Biochemist: The target is a DUF4158 domain-containing protein from Actinomycetes: MARTPLDLDELVEHWTLLKDEQGLVSGKRGATRLGFAVVLKFYTQYGRCPRNRAELPGEAVEFVARQVQVPASELDLYDWTGRTVEYLRA

The starting binder is a nanobody, numbered sequentially along its chain: QVQLVESGGGLVQPRGSLRLSCAASGFFSDYSLYSWYRQAPGKEREMVSTIISGKDFDNYSDSVKGRFTISRDNAKNTVYLHMNSLKPEDTAVYYCNAYTPGSDPWGQGTQVTVSS

Computed backbone of the complex, before any changes:
Amino acid sequence: MARTPLDLDELVEHWTLLKDEQGLVSGKRGATRLGFAVVLKFYTQYGRCPRNRAELPGEAVEFVARQVQVPASELDLYDWTGRTVEYLRA
Amino acid sequence: QVQLVESGGGLVQPRGSLRLSCAASGFFSDYSLYSWYRQAPGKEREMVSTIISGKDFDNYSDSVKGRFTISRDNAKNTVYLHMNSLKPEDTAVYYCNAYTPGSDPWGQGTQVTVSS
Repeated sequence: MARTPLDLDELVEHWTLLKDEQGLVSGKRGATRLGFAVVLKFYTQYGRCPRNRAELPGEAVEFVARQVQVPASELDLYDWTGRTVEYLRA
Repeated sequence: QVQLVESGGGLVQPRGSLRLSCAASGFFSDYSLYSWYRQAPGKEREMVSTIISGKDFDNYSDSVKGRFTISRDNAKNTVYLHMNSLKPEDTAVYYCNAYTPGSDPWGQGTQVTVSS
């Protein structure tokens, strides 16, 4: 499936952690921190959680990774089970 | 294409201060993500600080928090790293990086040496 790359303005507008969102990630580390943050921002845009890594644009993952100081490659270690998804639905 | 040029590095005594500059040329929006990284000899490159222009976001690694400040001068397309209370552990080559989709430009680095 081909995707149009996100431009920088779209990344800044939709994938920047807001102050209250920064608080939600502050207690998390590593893959959990990155995975939670990217799922949160996806959720704020689409009203649902992503089903898998493939729904997350690589550009957005990299952009969020820099905000949480976790290398984007750490997302490969993220647990995609329902626990994080369950938190976001609340 | 974006080009980044770091400057301001040098030799400084412990507890000293330096200001690094990262001048950007080419196309940038007012909403840009800039980061400083550093790499000490024999170590992996680590993120130091990140700022997103036009948003209320700046961040620091635990090792520099409280001592370093990142800022941007929008009129000059220049990002600064204000380094205070420098320690020998801060000795490294400091790199500026700007994130854009499909491009991840880096400068050539500026050496910061804190004498022991």

How does it sit?

Structural biologist: On a largely helical surface. In CDR3, Tyr99 lies against target Glu62, Phe63 and Arg66, and Asp104 pairs with Arg66. CDR1's Leu33 also meets Phe63 and Arg66. In CDR2, Lys55 pairs with target Glu13, Phe57 rests on Gln22 and Gln67, and Ile52 touches Val12, Thr16, Phe63 and Gln67. These structures and all outcomes are computed, not measured.

Biochemist: Predict the consequence of p.Asp58Thr with p.Tyr99Trp.

Structural biologist: Probably stronger engagement, so this becomes the parent. Trp99 gives up tyrosine's hydrogen bond to the target Glu59 backbone but adds Leu11 to its packing partners. A broader ring plausibly covers that hydrophobic patch better, though CDR2's Thr58, grazing target Gln22, may contribute.

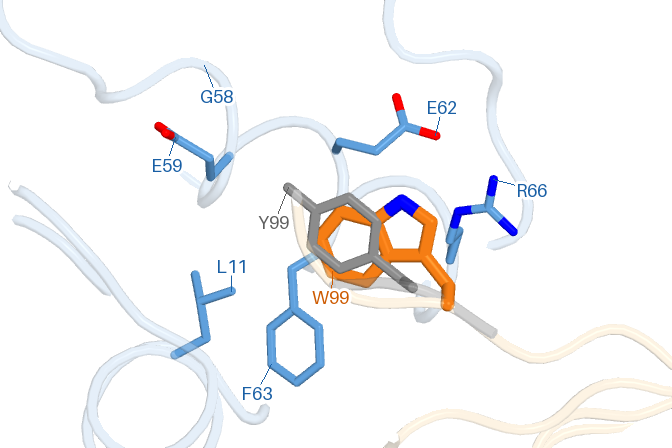
p.Tyr99Trp near target Leu11, Glu62, Phe63 and Arg66, with the old side chain gray, the new orange and target residues blue. The close-ups each come from a single predicted structure, whose polar contacts are dashed; a bond that most other predictions lack is treated as absent in the text.

Biochemist: Verdict on p.Ile52Tyr with p.Phe57Trp?

Structural biologist: Predicted to be very detrimental, with no reliable pose. Both CDR2 residues previously touched target Gln67, and two larger rings may not fit there.

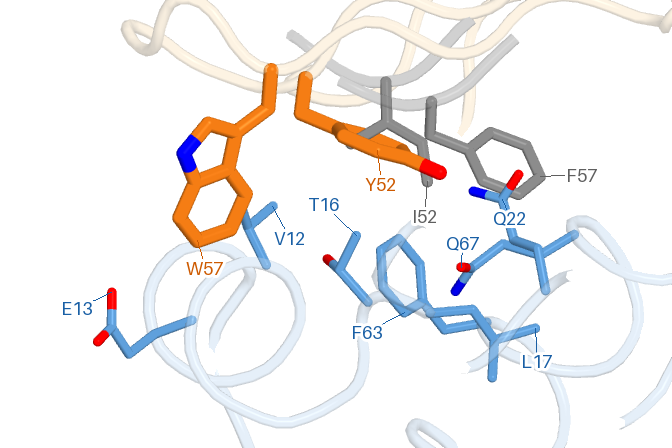
p.Ile52Tyr and p.Phe57Trp near target Val12, Gln22, Phe63 and Gln67.

Biochemist: Where does p.Phe57Lys with p.Pro101Leu land relative to the parent?

Structural biologist: Below it, in the prediction. The binder docks differently: Lys57 pairs with target Asp9 instead of packing on Gln22 and Gln67, and Leu101 in CDR3 loses proline's contacts with target Leu11 and Glu59.

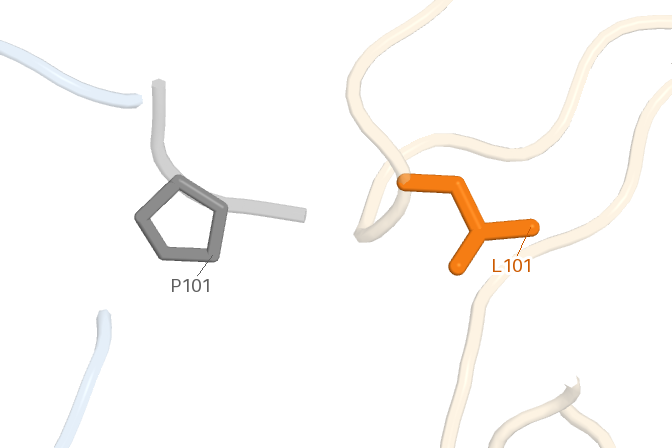
p.Pro101Leu, with the parent laid onto the mutant's pose.

Biochemist: What happens to binding with p.Phe28Ile, p.Ser32Ala and p.Asp104Glu?

Structural biologist: It likely goes up, and all three carry forward. In CDR1, Ala32 packs on target Phe63, where serine met Leu8, while position 28 stays off the interface. Glu104 keeps the salt bridge to target Arg66, and Trp99 gains a hydrogen bond to Glu62. A methyl suits an aromatic neighbour, but the credit cannot be divided.

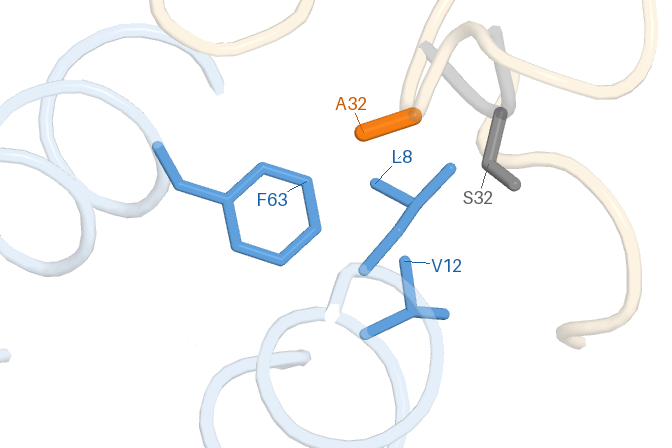
p.Ser32Ala near target Leu8, Val12 and Phe63.

Biochemist: Does p.Asp30Arg with p.Asp56Gly impair binding?

Structural biologist: Yes, it is predicted to. Arg30 gains packing on target Leu8 and a salt bridge to Asp9, but Gly56 loses light contacts with target Lys19 and Gln22. Neighbouring Phe57 leaves Gln22 and Gln67 for Leu18, perhaps because glycine loosens CDR2.

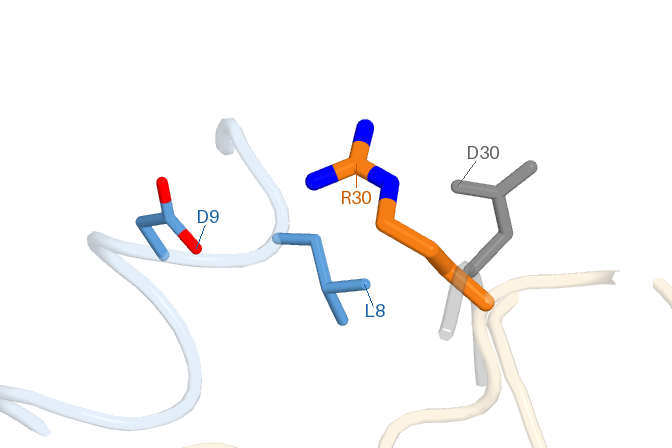
p.Asp30Arg near target Leu8 and Asp9.

Biochemist: Predict the consequence of p.Ile52His, p.Phe57Tyr and p.Trp99Asn.

Structural biologist: Probably far weaker engagement, and no dependable pose emerges. Three packing residues become more polar together, and asparagine is presumably too small to replace tryptophan over target Leu11 and Phe63.

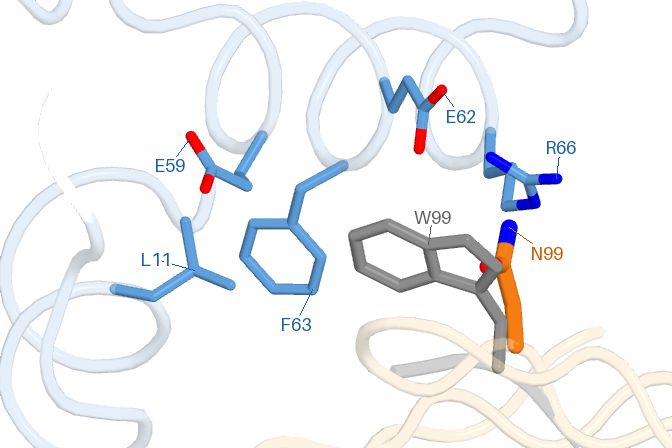
p.Trp99Asn laid onto the parent's pose, near target Leu11, Glu62, Phe63 and Arg66.

Biochemist: Verdict on p.Asp56Glu with p.Phe57His?

Structural biologist: Detrimental, by the prediction. Glu56 holds no contact, and His57 keeps target Thr16 but trades Gln22 and Gln67 for Leu18. Lys55 also loses its salt bridge to target Glu13, suggesting a wider disturbance of CDR2.

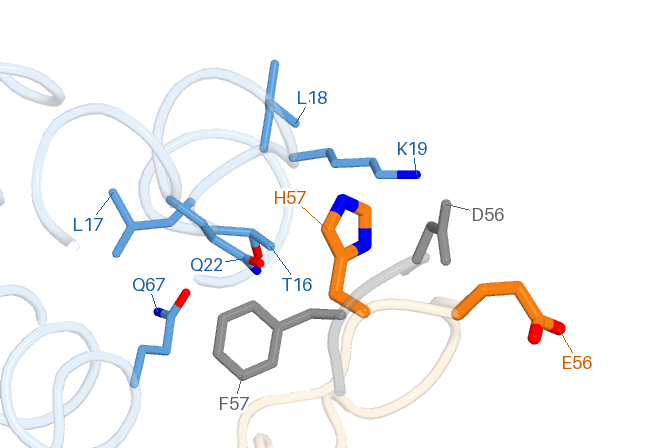
p.Phe57His and p.Asp56Glu near target Thr16, Leu18, Gln22 and Gln67.

Biochemist: Where does p.Ile52Ala with p.Gly54Ala land?

Structural biologist: Above the parent in the prediction, and replaces it. Ala52 only brushes target Thr16, giving up isoleucine's packing on Phe63 and Gln67, while Ala54 grazes Val12. The contacts don't explain the gain; less crowding or a stiffer loop might.

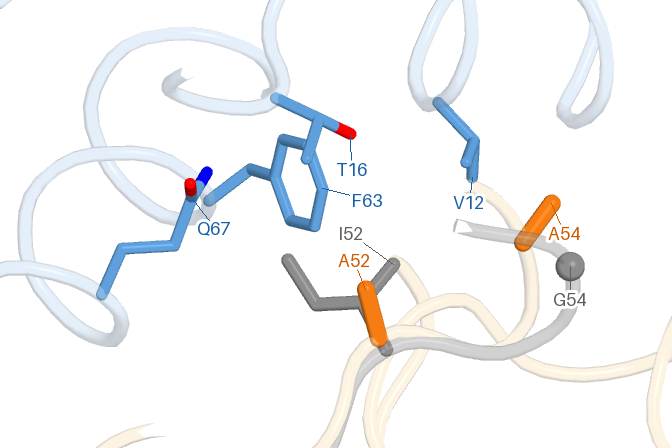
p.Ile52Ala and p.Gly54Ala near target Val12, Thr16, Phe63 and Gln67.

Biochemist: What happens to binding with p.Tyr34Phe and p.Ser53Glu?

Structural biologist: It likely stays put, and the parent is kept. Position 34 makes no steady contact either way, and Glu53, like serine, just skims target Val12.

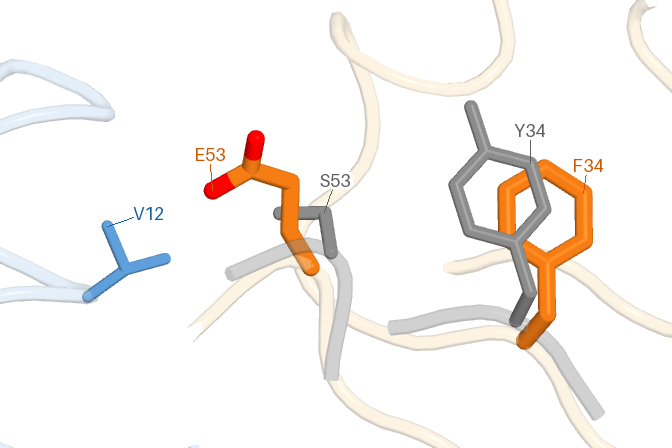
p.Ser53Glu and p.Tyr34Phe, with target Val12.

Biochemist: Do p.Ala32Phe, p.Leu33Ile and p.Ala52Asn impair binding?

Structural biologist: Yes, severely, in the prediction. The pose shifts and Phe32 loses alanine's contact with target Phe63, perhaps for lack of room. Ile33 keeps its packing, and Asn52 hydrogen-bonds to target Gln67 and the Leu17 backbone, but Lys55 parts from Glu13 and Phe57 from Gln67.

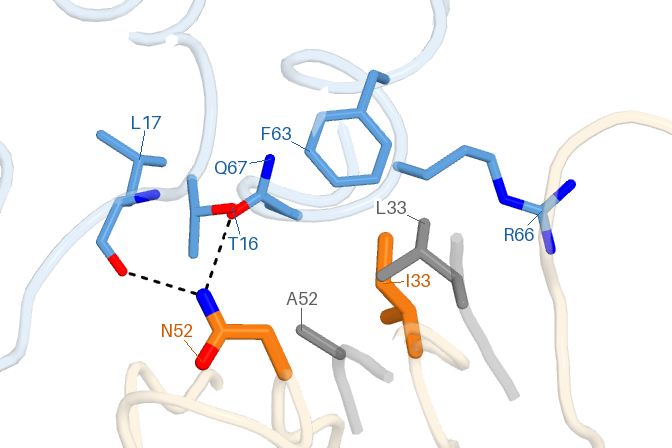
p.Leu33Ile and p.Ala52Asn near target Leu17, Phe63, Arg66 and Gln67.

Biochemist: Predict the consequence of p.Leu33Met with p.Trp99Asp.

Structural biologist: Probably much weaker engagement, with no trustworthy pose. Both original residues packed on target Phe63 and Arg66. Aspartate removes the large ring and would put negative charge near target Glu62, a plausible source of repulsion.

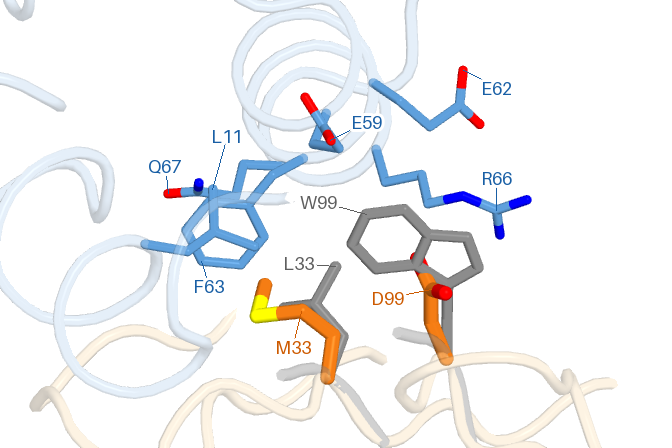
p.Trp99Asp and p.Leu33Met laid onto the parent's pose, near target Glu62, Phe63 and Arg66.

Biochemist: Verdict on p.Ala32Met, p.Lys55His and p.Phe57Arg?

Structural biologist: Strongly detrimental, as predicted, and the binder cannot be placed reliably. Methionine may crowd target Phe63, mostly neutral histidine is a poor substitute for lysine beside Glu13, and arginine replaces the ring that lay on Gln22 and Gln67.

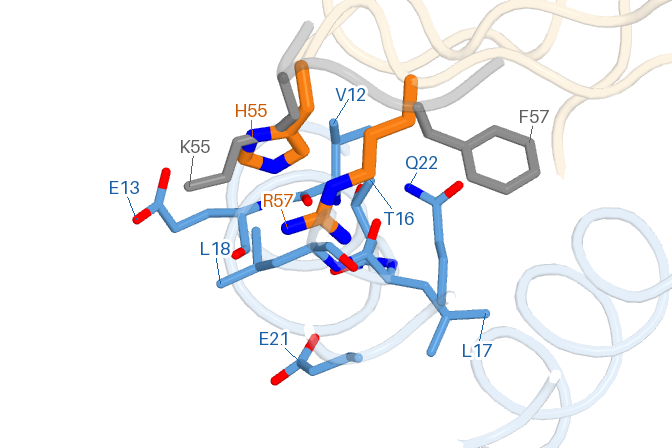
p.Phe57Arg and p.Lys55His laid onto the parent's pose, near target Glu13, Thr16 and Gln22.

Biochemist: Where does the mutant with p.Tyr31Gln, p.Ala32Gly and p.Lys55Phe land?

Structural biologist: Far below the parent, by the prediction. Gln31 packs on target Leu8 and Val12, which tyrosine scarcely engaged, but Gly32 loses Phe63. Phe55 rests on target Val12 and Thr16 yet cannot pair with Glu13. The added packing apparently fails to compensate.

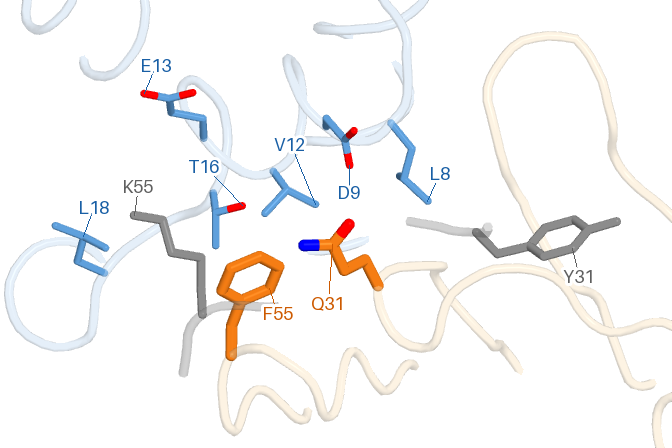
p.Lys55Phe and p.Tyr31Gln near target Leu8, Val12, Glu13 and Thr16.

Biochemist: What happens to binding with p.Asp30Thr, p.Phe57Leu and p.Glu104Tyr?

Structural biologist: It likely drops sharply. Thr30 grazes target Leu8 as aspartate did, but Leu57 moves from Gln22 and Gln67 to Thr16 and Leu18. Uncharged Tyr104 forfeits the salt bridge to target Arg66, and the one between Lys55 and target Glu13 goes too.

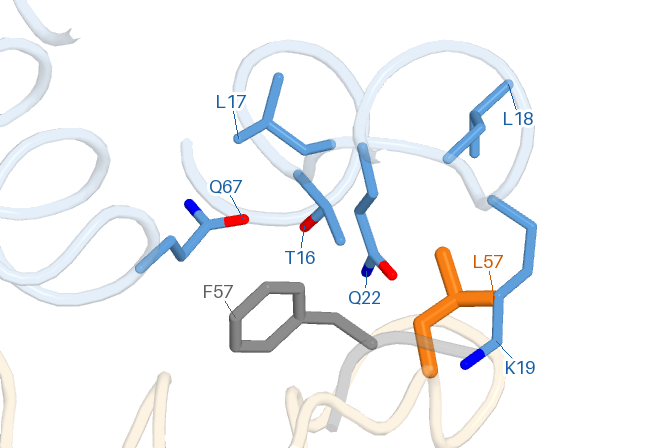
p.Phe57Leu near target Thr16, Leu18, Gln22 and Gln67.

Biochemist: Does p.Ile28Ser with p.Thr100Leu impair binding?

Structural biologist: Yes, the predicted loss is large. Position 28 stays off the target, and position 100 in CDR3 loses only a faint touch on target Leu8, so the contacts don't account for it.

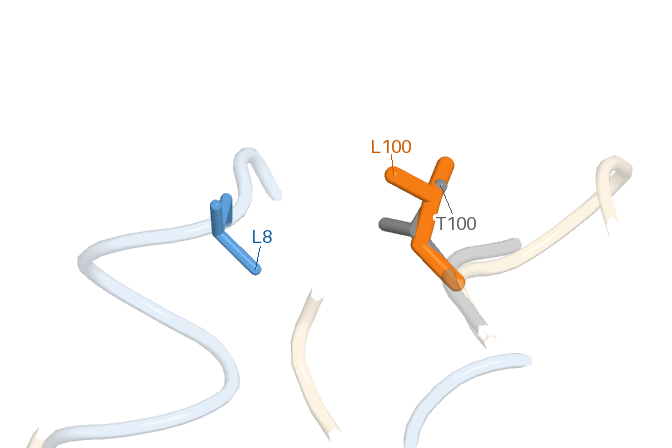
p.Thr100Leu near target Leu8.

Biochemist: Predict the consequence of p.Ala52Met with p.Trp99Tyr.

Structural biologist: Probably far weaker engagement. Tyr99 keeps target Glu62, Phe63 and Arg66 but loses Leu11. Met52 reaches target Phe63, while Ala32 loses it and Lys55 separates from Glu13, so the longer side chain may push its neighbours away.

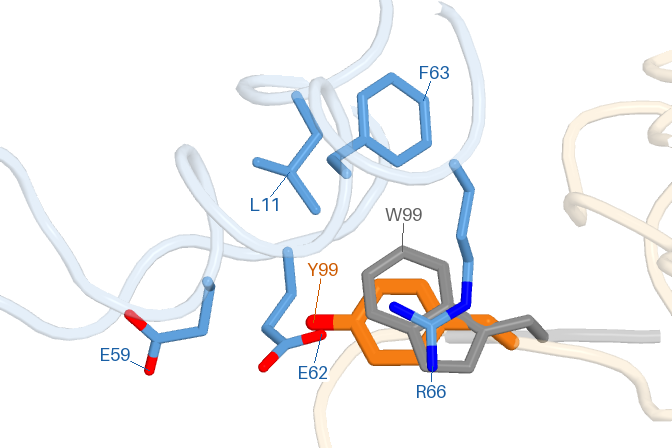
p.Trp99Tyr near target Leu11, Glu62, Phe63 and Arg66.

Biochemist: Which design comes out best overall?

Structural biologist: The one carrying p.Phe28Ile, p.Ser32Ala, p.Ile52Ala, p.Gly54Ala, p.Asp58Thr, p.Tyr99Trp and p.Asp104Glu. It is predicted to be far better than the start, with moderate confidence in its interface.

Its sequence is: QVQLVESGGGLVQPRGSLRLSCAASGFISDYALYSWYRQAPGKEREMVSTIASAKDFTNYSDSVKGRFTISRDNAKNTVYLHMNSLKPEDTAVYYCNAWTPGSEPWGQGTQVTVSS

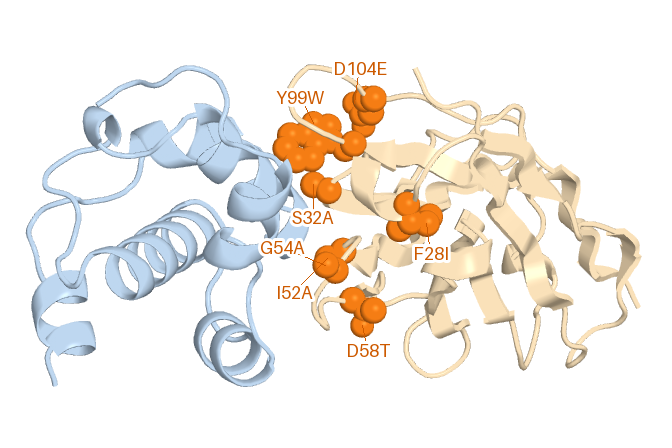
The final complex, with the target pale blue, the binder pale orange and side chains that differ from the start as orange spheres.

Biochemist: What does this target want from a binder?

Structural biologist: The predictions favor nonpolar cover for target Leu11, Phe63 and the stalk of Arg66, supplied by a large Trp99 alongside Ala32, Leu33 and Pro101. They favor complementary charges on either side: Lys55 for target Glu13, and an acid at 104 for Arg66. In CDR2 they favor Phe57 against target Gln22 and Gln67, with Asn59 hydrogen-bonding to the Gln67 backbone and a small residue at 52.

They disfavor bulk at 32 and 52, small polar residues at 99, replacing Phe57, and gaining peripheral contacts at the cost of those salt bridges. Every mutant combines mutations, so each single-position preference remains an inference.